# Nanobody substitutions against Shewanella DsrE

The target is the sulfur reduction protein DsrE from Shewanella, or possibly one domain of it. The nanobody's site spans two helical segments, neighboring loops and strand residues.

Target sequence: MKQIAVIFRTAPHRNGKAREGLEFALLAANLDQQVSLIFLDEGIFNLLAAQQPELIGNKDYIASFKAVDFYDIEPVLVAEEALAKFSLTQADLLYPASVSNAASIQQHLQSVDEVLVF

Starting nanobody: QVQLVESGGGLVQAGGSLRLSCAASGSTSIAGIMGWYRQAPGKQREVVATSYLKMGPSYADSVKGRFTISRDNDKNTVDLQMNNLKPEDTADYYCRAVIIDSSGTRVKYWGQGTQVTVSS

Computed backbone of the complex, before any changes:
Amino acid sequence: MKQIAVIFRTAPHRNGKAREGLEFALLAANLDQQVSLIFLDEGIFNLLAAQQPELIGNKDYIASFKAVDFYDIEPVLVAEEALAKFSLTQADLLYPASVSNAASIQQHLQSVDEVLVF
Amino acid sequence: QVQLVESGGGLVQAGGSLRLSCAASGSTSIAGIMGWYRQAPGKQREVVATSYLKMGPSYADSVKGRFTISRDNDKNTVDLQMNNLKPEDTADYYCRAVIIDSSGTRVKYWGQGTQVTVSS
């Protein structure tokens, strides 16, 4: 069992990378890998995607996010500095995530076997 | 100390209804996710229905149209209304919650389970 961290740095509707990252995370978890999710920079908007009025792939993306609960995907981390930058708090997120500082995120990333950035 | 307390299980005839309830006692915050899982003898635990604080609910295909999940955020409770019950719905039903604790950490909790038996 490999430990794989999937980092999201881009917003959900910018270029399809966030959707690709979530699909990879679900596939890896389905193949019995230990997957964690980390939301940095504009990637934190993935935790708000269902509230966007654009409806760009919204239904399919929501379904994919709900699938995270089916698998044992942990931890789910959001960078506190990214939340602060965009004047958001944990209460603004539609999906619960642990608010983490840069040092804690760095320590987690050093503990995994693979890191993928989307 | 957060505890999930389930109630409402029991014996029911096929075609009947039951309402399960679960309360997240001891929590200082509203659960972001609350839901129901079930495990039948000899089978893996499976998700039945999930209620999200800020998204619409989800259901297993096998229960869509028959089961309805609802929550009361003031009481930090989640209910599962089970209609048109079938013998294959017989299982132990477990409540689950995802709660952000006072330090901002995502924590998962499980209840002890409540037995549902559907007789033909």

Every structure, and every gain, loss or tie described here, is a computed estimate, not a measurement. Numbering is sequential along each chain rather than by antibody convention. Substitutions are always in the nanobody, and each candidate is compared with its parent, the best design so far.

## Tyr52→Trp + Met55→Leu + Pro57→Glu

How do three CDR2 substitutions affect the starting design?

Result: The predicted effect is positive, and this candidate becomes the parent. The larger Trp52 ring keeps target Lys66 and reaches Phe70 and Tyr95, while Leu55 adds target Ile62. Glu57 only grazes the surface. Broader hydrophobic packing may explain the gain, though nanobody Arg96 also acquires a salt bridge to target Asp69.

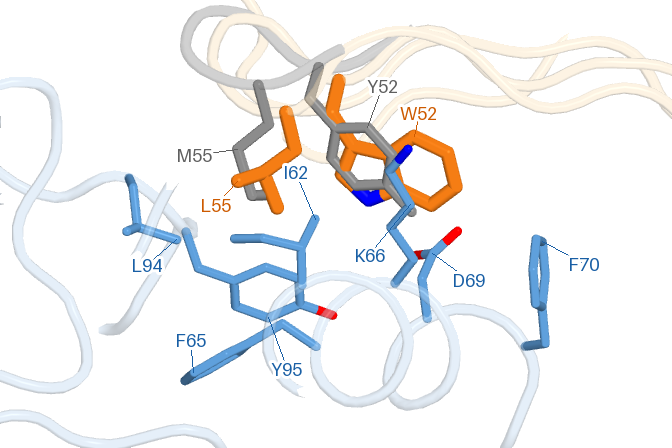
Met55→Leu and Tyr52→Trp near target Ile62, Lys66 and Tyr95, with old side chains gray, new ones orange and target residues blue. These views use one predicted model apiece and draw its polar contacts as dashes; the text goes by what most predictions agree on, which may be fewer bonds.

## Lys54→Met + Arg96→Lys

What follows from removing a CDR2 charge and shortening a basic CDR3 residue?

Result: The candidate is predicted to bind worse. Met54 still touches target Leu94 but lacks the amine that hydrogen-bonded to the Ala91 and Leu93 backbone. Lys96 preserves the salt bridge to target Asp69. Either substitution could be responsible.

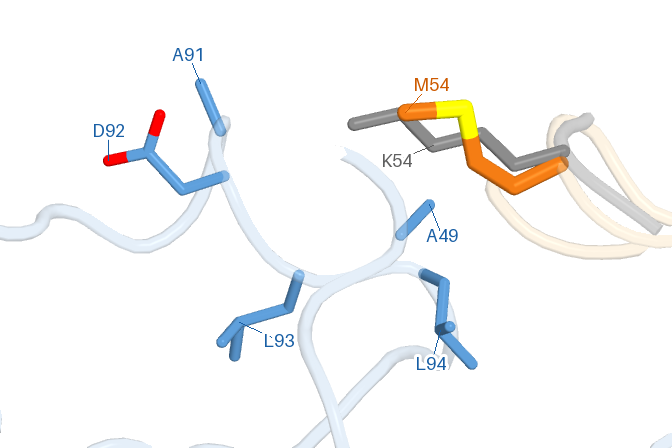
Lys54→Met beside target Ala91, Leu93 and Leu94.

## Leu55→Glu + Ile100→Phe + Gly104→Ser

How does an acid in CDR2 fare alongside two larger CDR3 residues?

Result: This is computed to be strongly unfavorable. No reliable pose emerges, so the new contacts are unknown. Leu55 lies against target Ile62 and Leu94 in the parent, and burying a charge there is plausibly costly.

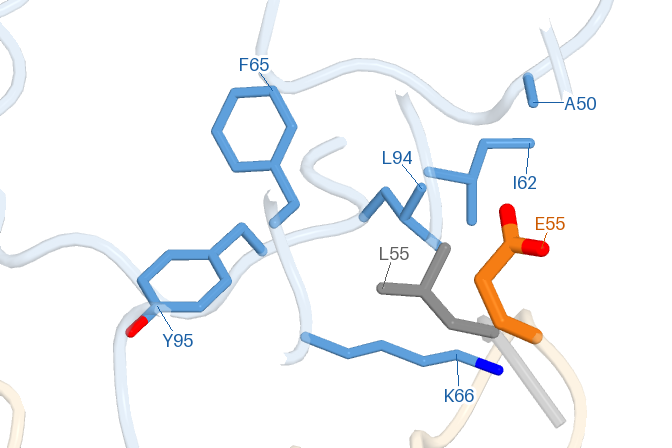
Leu55→Glu with target Ile62, Lys66 and Leu94.

## Gly32→Arg + Ser103→Gly + Thr105→Arg

What do arginines in CDR1 and CDR3 do, together with a new glycine?

Result: The candidate is superior by the score and is carried forward. Where Gly32 only brushed target Pro96, Arg32 rests on it and hydrogen-bonds to Gln90 and the Leu93 backbone. Gly103 and Arg105 make little contact, so position 32 is the likeliest contributor.

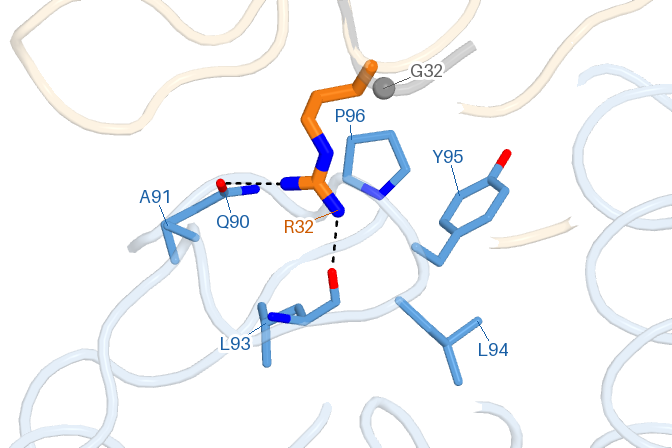
Gly32→Arg near target Gln90, Leu93 and Pro96.

## Lys54→Phe + Arg105→Glu

What happens when CDR2 and CDR3 each give up a positive charge?

Result: The predicted effect is neutral, and the parent stays. Phe54 trades a hydrogen bond to the target Ala91 backbone for packing on Leu93, which may compensate. Position 105 remains peripheral.

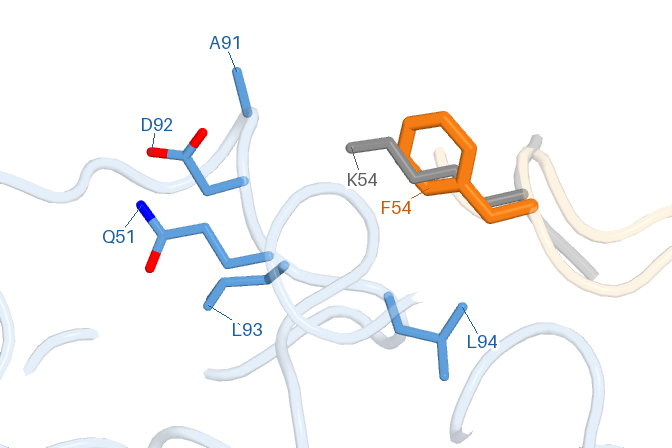
Lys54→Phe beside target Ala91, Leu93 and Leu94.

## Trp52→Tyr + Ser58→Leu + Asp101→Thr

How does restoring Tyr52 work with further substitutions in CDR2 and CDR3?

Result: It is computed to be unfavorable. Tyr52 adds hydrogen bonds to target Asp69 and the Lys66 backbone, Leu58 reaches target Phe70, and Thr101 makes no lasting contact. Arg32 loses its bond to target Gln90, but overall the contacts do not explain the decline.

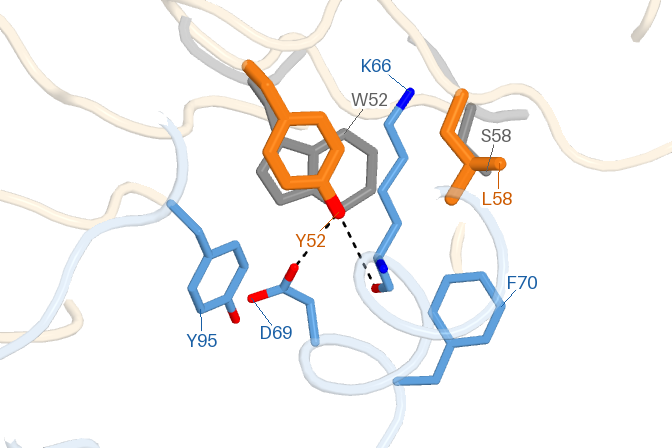
Trp52→Tyr and Ser58→Leu near target Lys66, Asp69 and Phe70.

## Arg32→Tyr + Trp52→Tyr + Asp101→Thr

What if Tyr52 and Thr101 come with a CDR1 tyrosine instead?

Result: This candidate is predicted to bind far worse. Tyr32 keeps target Pro96 but replaces arginine's two hydrogen bonds with one to the Gln90 backbone. Tyr52 again bonds to target Asp69. The steeper drop suggests that a rigid ring suits position 32 poorly.

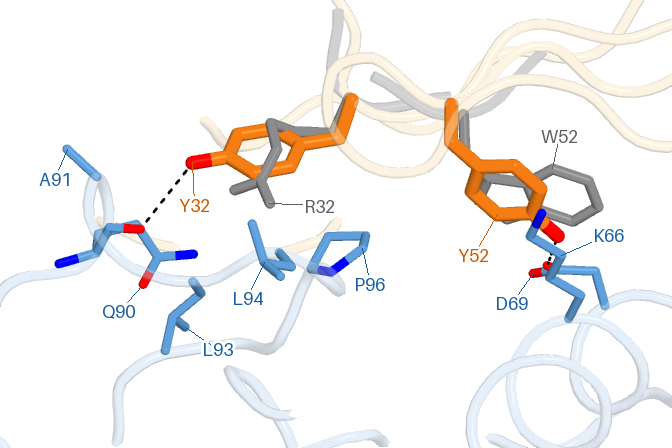
Arg32→Tyr and Trp52→Tyr with target Asp69, Gln90 and Pro96.

## Leu55→Tyr + Arg106→Val

How do a CDR2 aromatic and a short hydrophobic CDR3 residue compare?

Result: The pair is inferior by the score. Tyr55 keeps target Leu94 but loses the backbone bond to Lys66. Val106 lies along target Pro96, Ala97 and Ser98, yet cannot form arginine's salt bridge to Glu74. Both losses may matter.

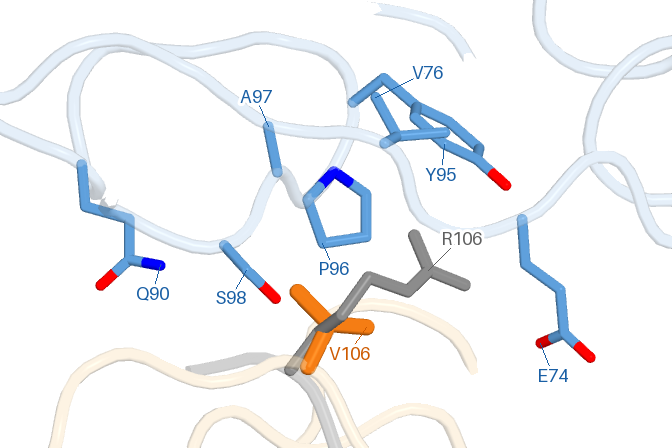
Arg106→Val near target Glu74, Pro96 and Ser98.

## Ile100→Thr + Gly103→Leu + Arg106→Ser

What comes of two small hydroxyl residues and a leucine in CDR3?

Result: The score is essentially unchanged, so the parent remains. Ser106 gives up target Glu74 but retains hydrogen bonds to Ser98 and the Pro96 backbone. Thr100 loses target Pro96, and Leu103 hardly engages. The salt bridge from position 106 therefore seems dispensable here.

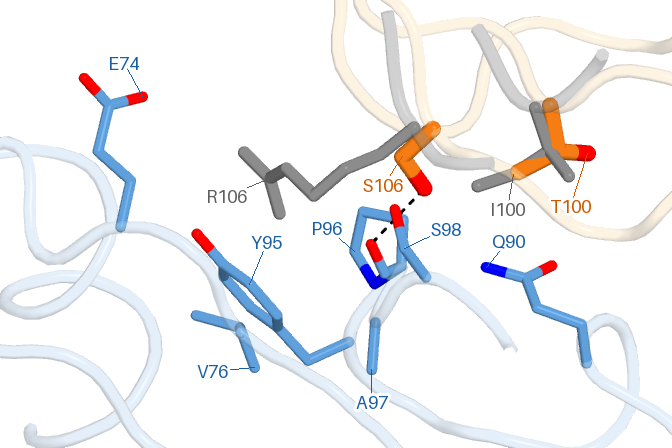
Arg106→Ser and Ile100→Thr with target Glu74, Gln90 and Pro96.

## Ile33→Asn + Gly104→Ala + Arg105→His

What does a polar CDR1 residue do alongside two CDR3 substitutions?

Result: The predicted effect is negative. Ala104 and His105 add packing on target Val99 and Ser98, but Asn33 and nanobody Val98 both lose target Pro96. Uncovering that nonpolar ring may outweigh the additions.

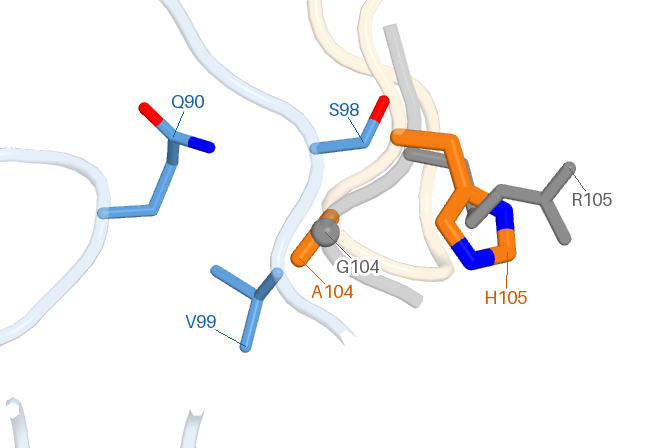
Gly104→Ala and Arg105→His beside target Ser98 and Val99.

## Lys54→Leu + Leu55→Met + Glu57→Pro

How does a more hydrophobic CDR2 fare?

Result: It is predicted to bind about equally well and is not adopted. Leu54 loses the bond to the target Ala91 backbone, while Met55 adds packing on target Ile62 and Lys66. Nanobody Gly56 takes over the backbone bond to target Lys66. These shifts may cancel.

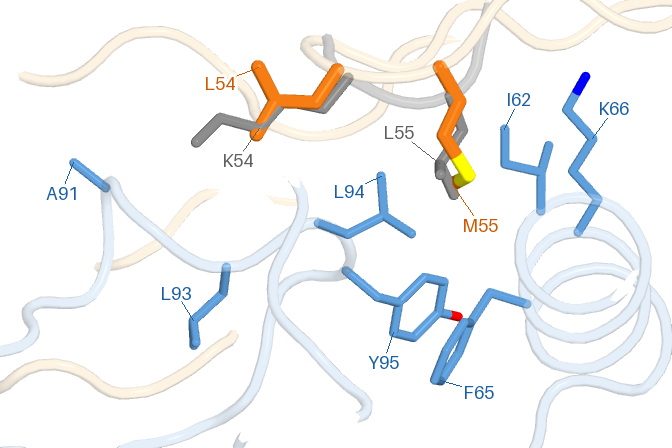
Leu55→Met and Lys54→Leu near target Ile62, Lys66 and Leu94.

## Arg32→Tyr + Trp52→Tyr + Val98→Ile

What happens when the two tyrosines accompany a slightly larger CDR3 residue?

Result: The candidate is far inferior by the score. Ile98 touches target Pro96 as valine does, and Tyr32 again loses the bond to the target Leu93 backbone. Two large drops now share this tyrosine pair, implicating it more than the third substitution.

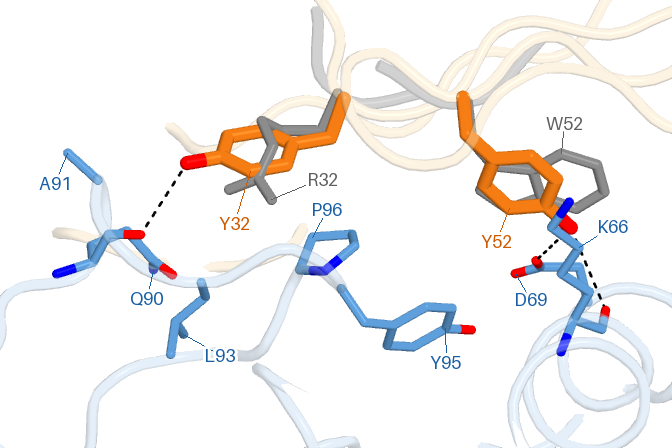
Arg32→Tyr and Trp52→Tyr with target Lys66, Leu93 and Pro96.

## Ile33→Val + Gly104→Tyr + Arg106→Glu

What follows from a ring and a charge reversal in CDR3, plus a smaller CDR1 residue?

Result: The predicted effect is strongly negative. Glu106 sits near target Glu74, probably turning attraction into repulsion. Tyr104 loses glycine's backbone pairing with target Val99, Val33 moves from target Pro96 to Asp69, and the whole pose shifts.

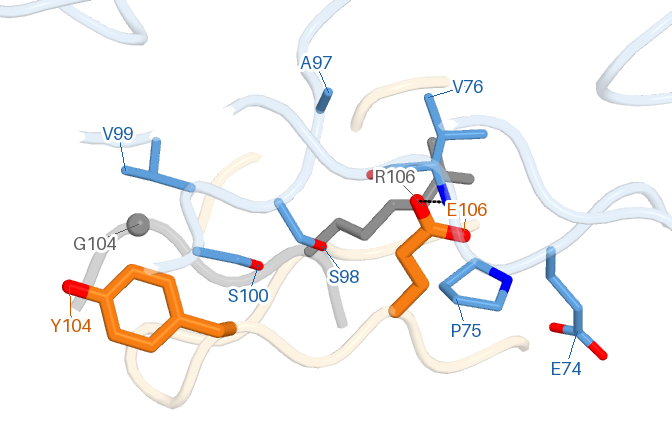
Arg106→Glu and Gly104→Tyr near target Glu74 and Val99.

## Arg32→Asp + Leu55→Met

How does a CDR1 acid combine with methionine in CDR2?

Result: This is computed to be favorable and becomes the parent. Flexible Met55 keeps target Leu94 and adds packing on Ile62, Phe65, Lys66 and Tyr95. Asp32 retains only target Pro96, so arginine's hydrogen bonds are evidently not essential. Fuller packing may help, but Met55 also appears in an earlier tie and cannot take sole credit.

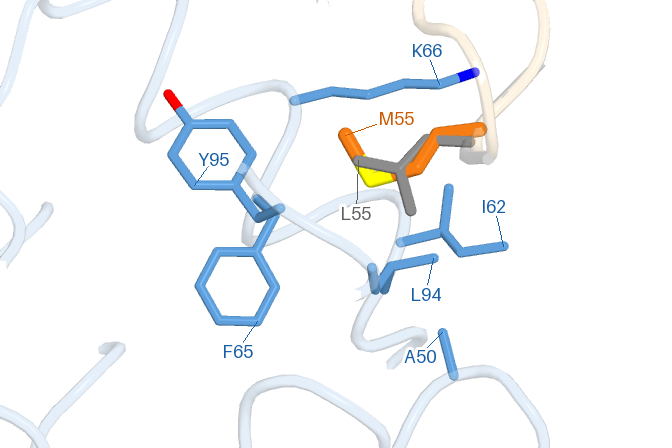
Leu55→Met among target Ile62, Phe65, Leu94 and Tyr95.

## Asp32→Ser + Val98→Ile + Arg106→Trp

What do bulkier CDR3 residues and a CDR1 serine do?

Result: Much worse binding is predicted. Trp106 loses the salt bridge to target Glu74 and hydrogen bonds to Tyr95 and the Pro96 backbone. Ile98 leaves target Pro96, though Ser32 stays on it. Since Ser106 is tolerated earlier, bulk may matter more than lost charge.

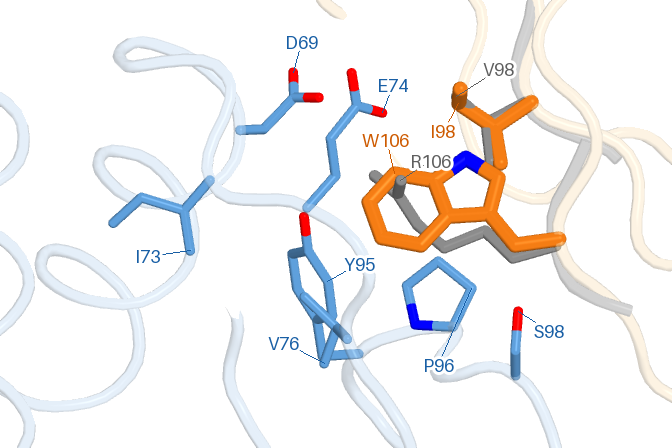
Arg106→Trp and Val98→Ile near target Glu74, Tyr95 and Pro96.

## Thr50→Pro + Lys108→Arg

How does a CDR2 proline fare with a swap of basic residues in CDR3?

Result: The pair is computed to be highly unfavorable. Arg108 preserves the salt bridges to target Asp72 and Glu74, and Pro50 gains target Phe70. Proline may distort CDR2, since Met55 loses target Ile62 and Glu57 loses its bond to target Lys66.

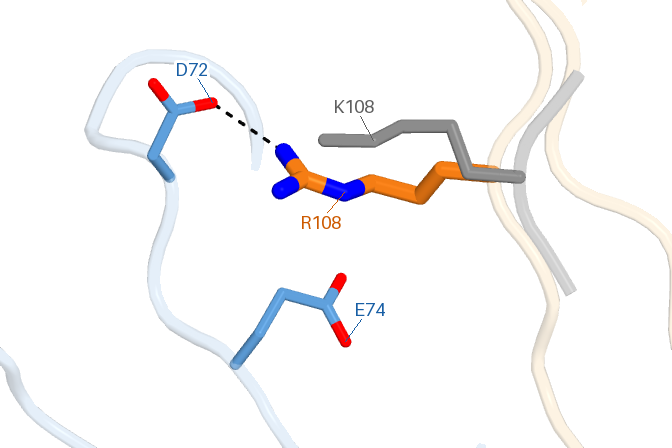
Lys108→Arg beside target Asp72 and Glu74.

## Thr50→Asn + Trp52→Asp + Lys108→Tyr

What comes of two small polar CDR2 residues and a CDR3 tyrosine?

Result: By the score, this is greatly inferior. Asp52 gives up tryptophan's packing and puts a negative charge beside target Asp69. Tyr108 loses the salt bridges to target Asp72 and Glu74, while Asn50 makes only glancing contact. A poor match to this acidic patch is the likely cause.

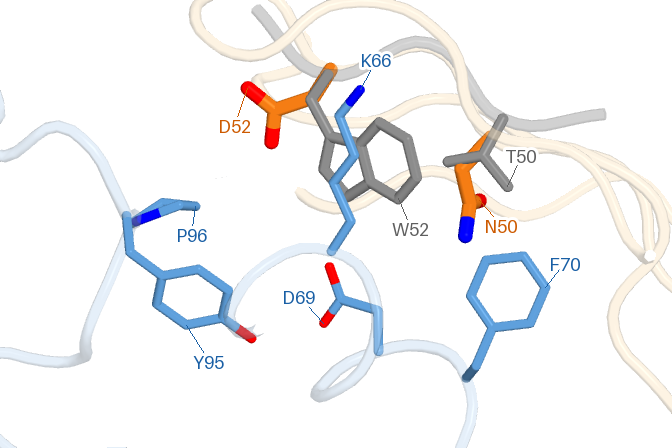
Trp52→Asp and Thr50→Asn near target Lys66, Asp69 and Phe70.

## Thr50→Ser + Gly104→Ser + Arg105→Glu

How do serines in CDR2 and CDR3 combine with Glu105?

Result: The candidate is predicted to bind worse. Ser104 keeps the pairing with target Val99 but loses the backbone bond to Gln90, and Trp52 loses its bond to target Asp69. Ser50 gains target Phe70. Glu105 stays peripheral and features in an earlier tie, making the serines more suspect.

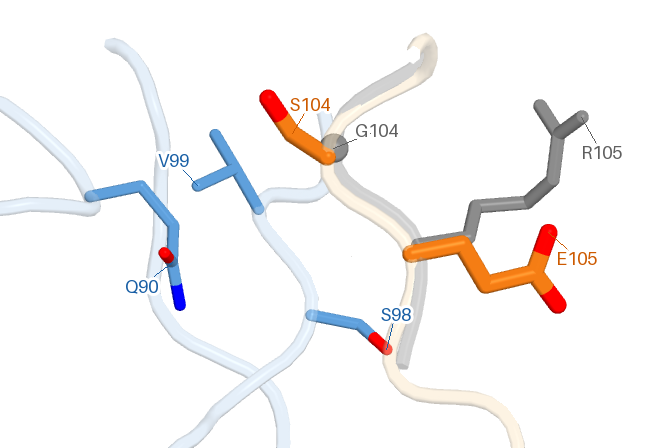
Gly104→Ser and Arg105→Glu with target Gln90, Ser98 and Val99.

## What this target wants

The best design is the Arg32→Asp + Leu55→Met candidate, which also carries Trp52, Glu57, Gly103 and Arg105. It is predicted to bind far better than the start, with a confidently modelled interface.

Final nanobody: QVQLVESGGGLVQAGGSLRLSCAASGSTSIADIMGWYRQAPGKQREVVATSWLKMGESYADSVKGRFTISRDNDKNTVDLQMNNLKPEDTADYYCRAVIIDSGGRRVKYWGQGTQVTVSS

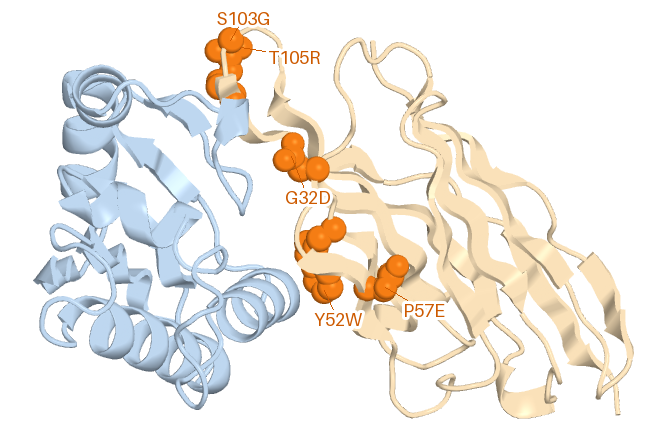
The final complex, with the target pale blue, the nanobody pale orange and side chains that differ from the start as orange spheres.

The predictions favor hydrophobic cover at two places: Trp52 and a flexible Met55 on the target surface around Ile62, Lys66 and Leu94, and Ile33, Val98 and Ile100 around target Pro96. They also favor basic residues at nanobody positions 96, 106 and 108, facing target Asp69, Asp72 and Glu74, although serine can serve at 106. Gly104 suits the close backbone pairing with target Val99, while positions 54 and 105 tolerate varied chemistry.

With the caution that substitutions are only tried in groups, the predictions argue against acids at 52, 55 or 106, aromatic rings at 32, 104 or 106, and proline at 50.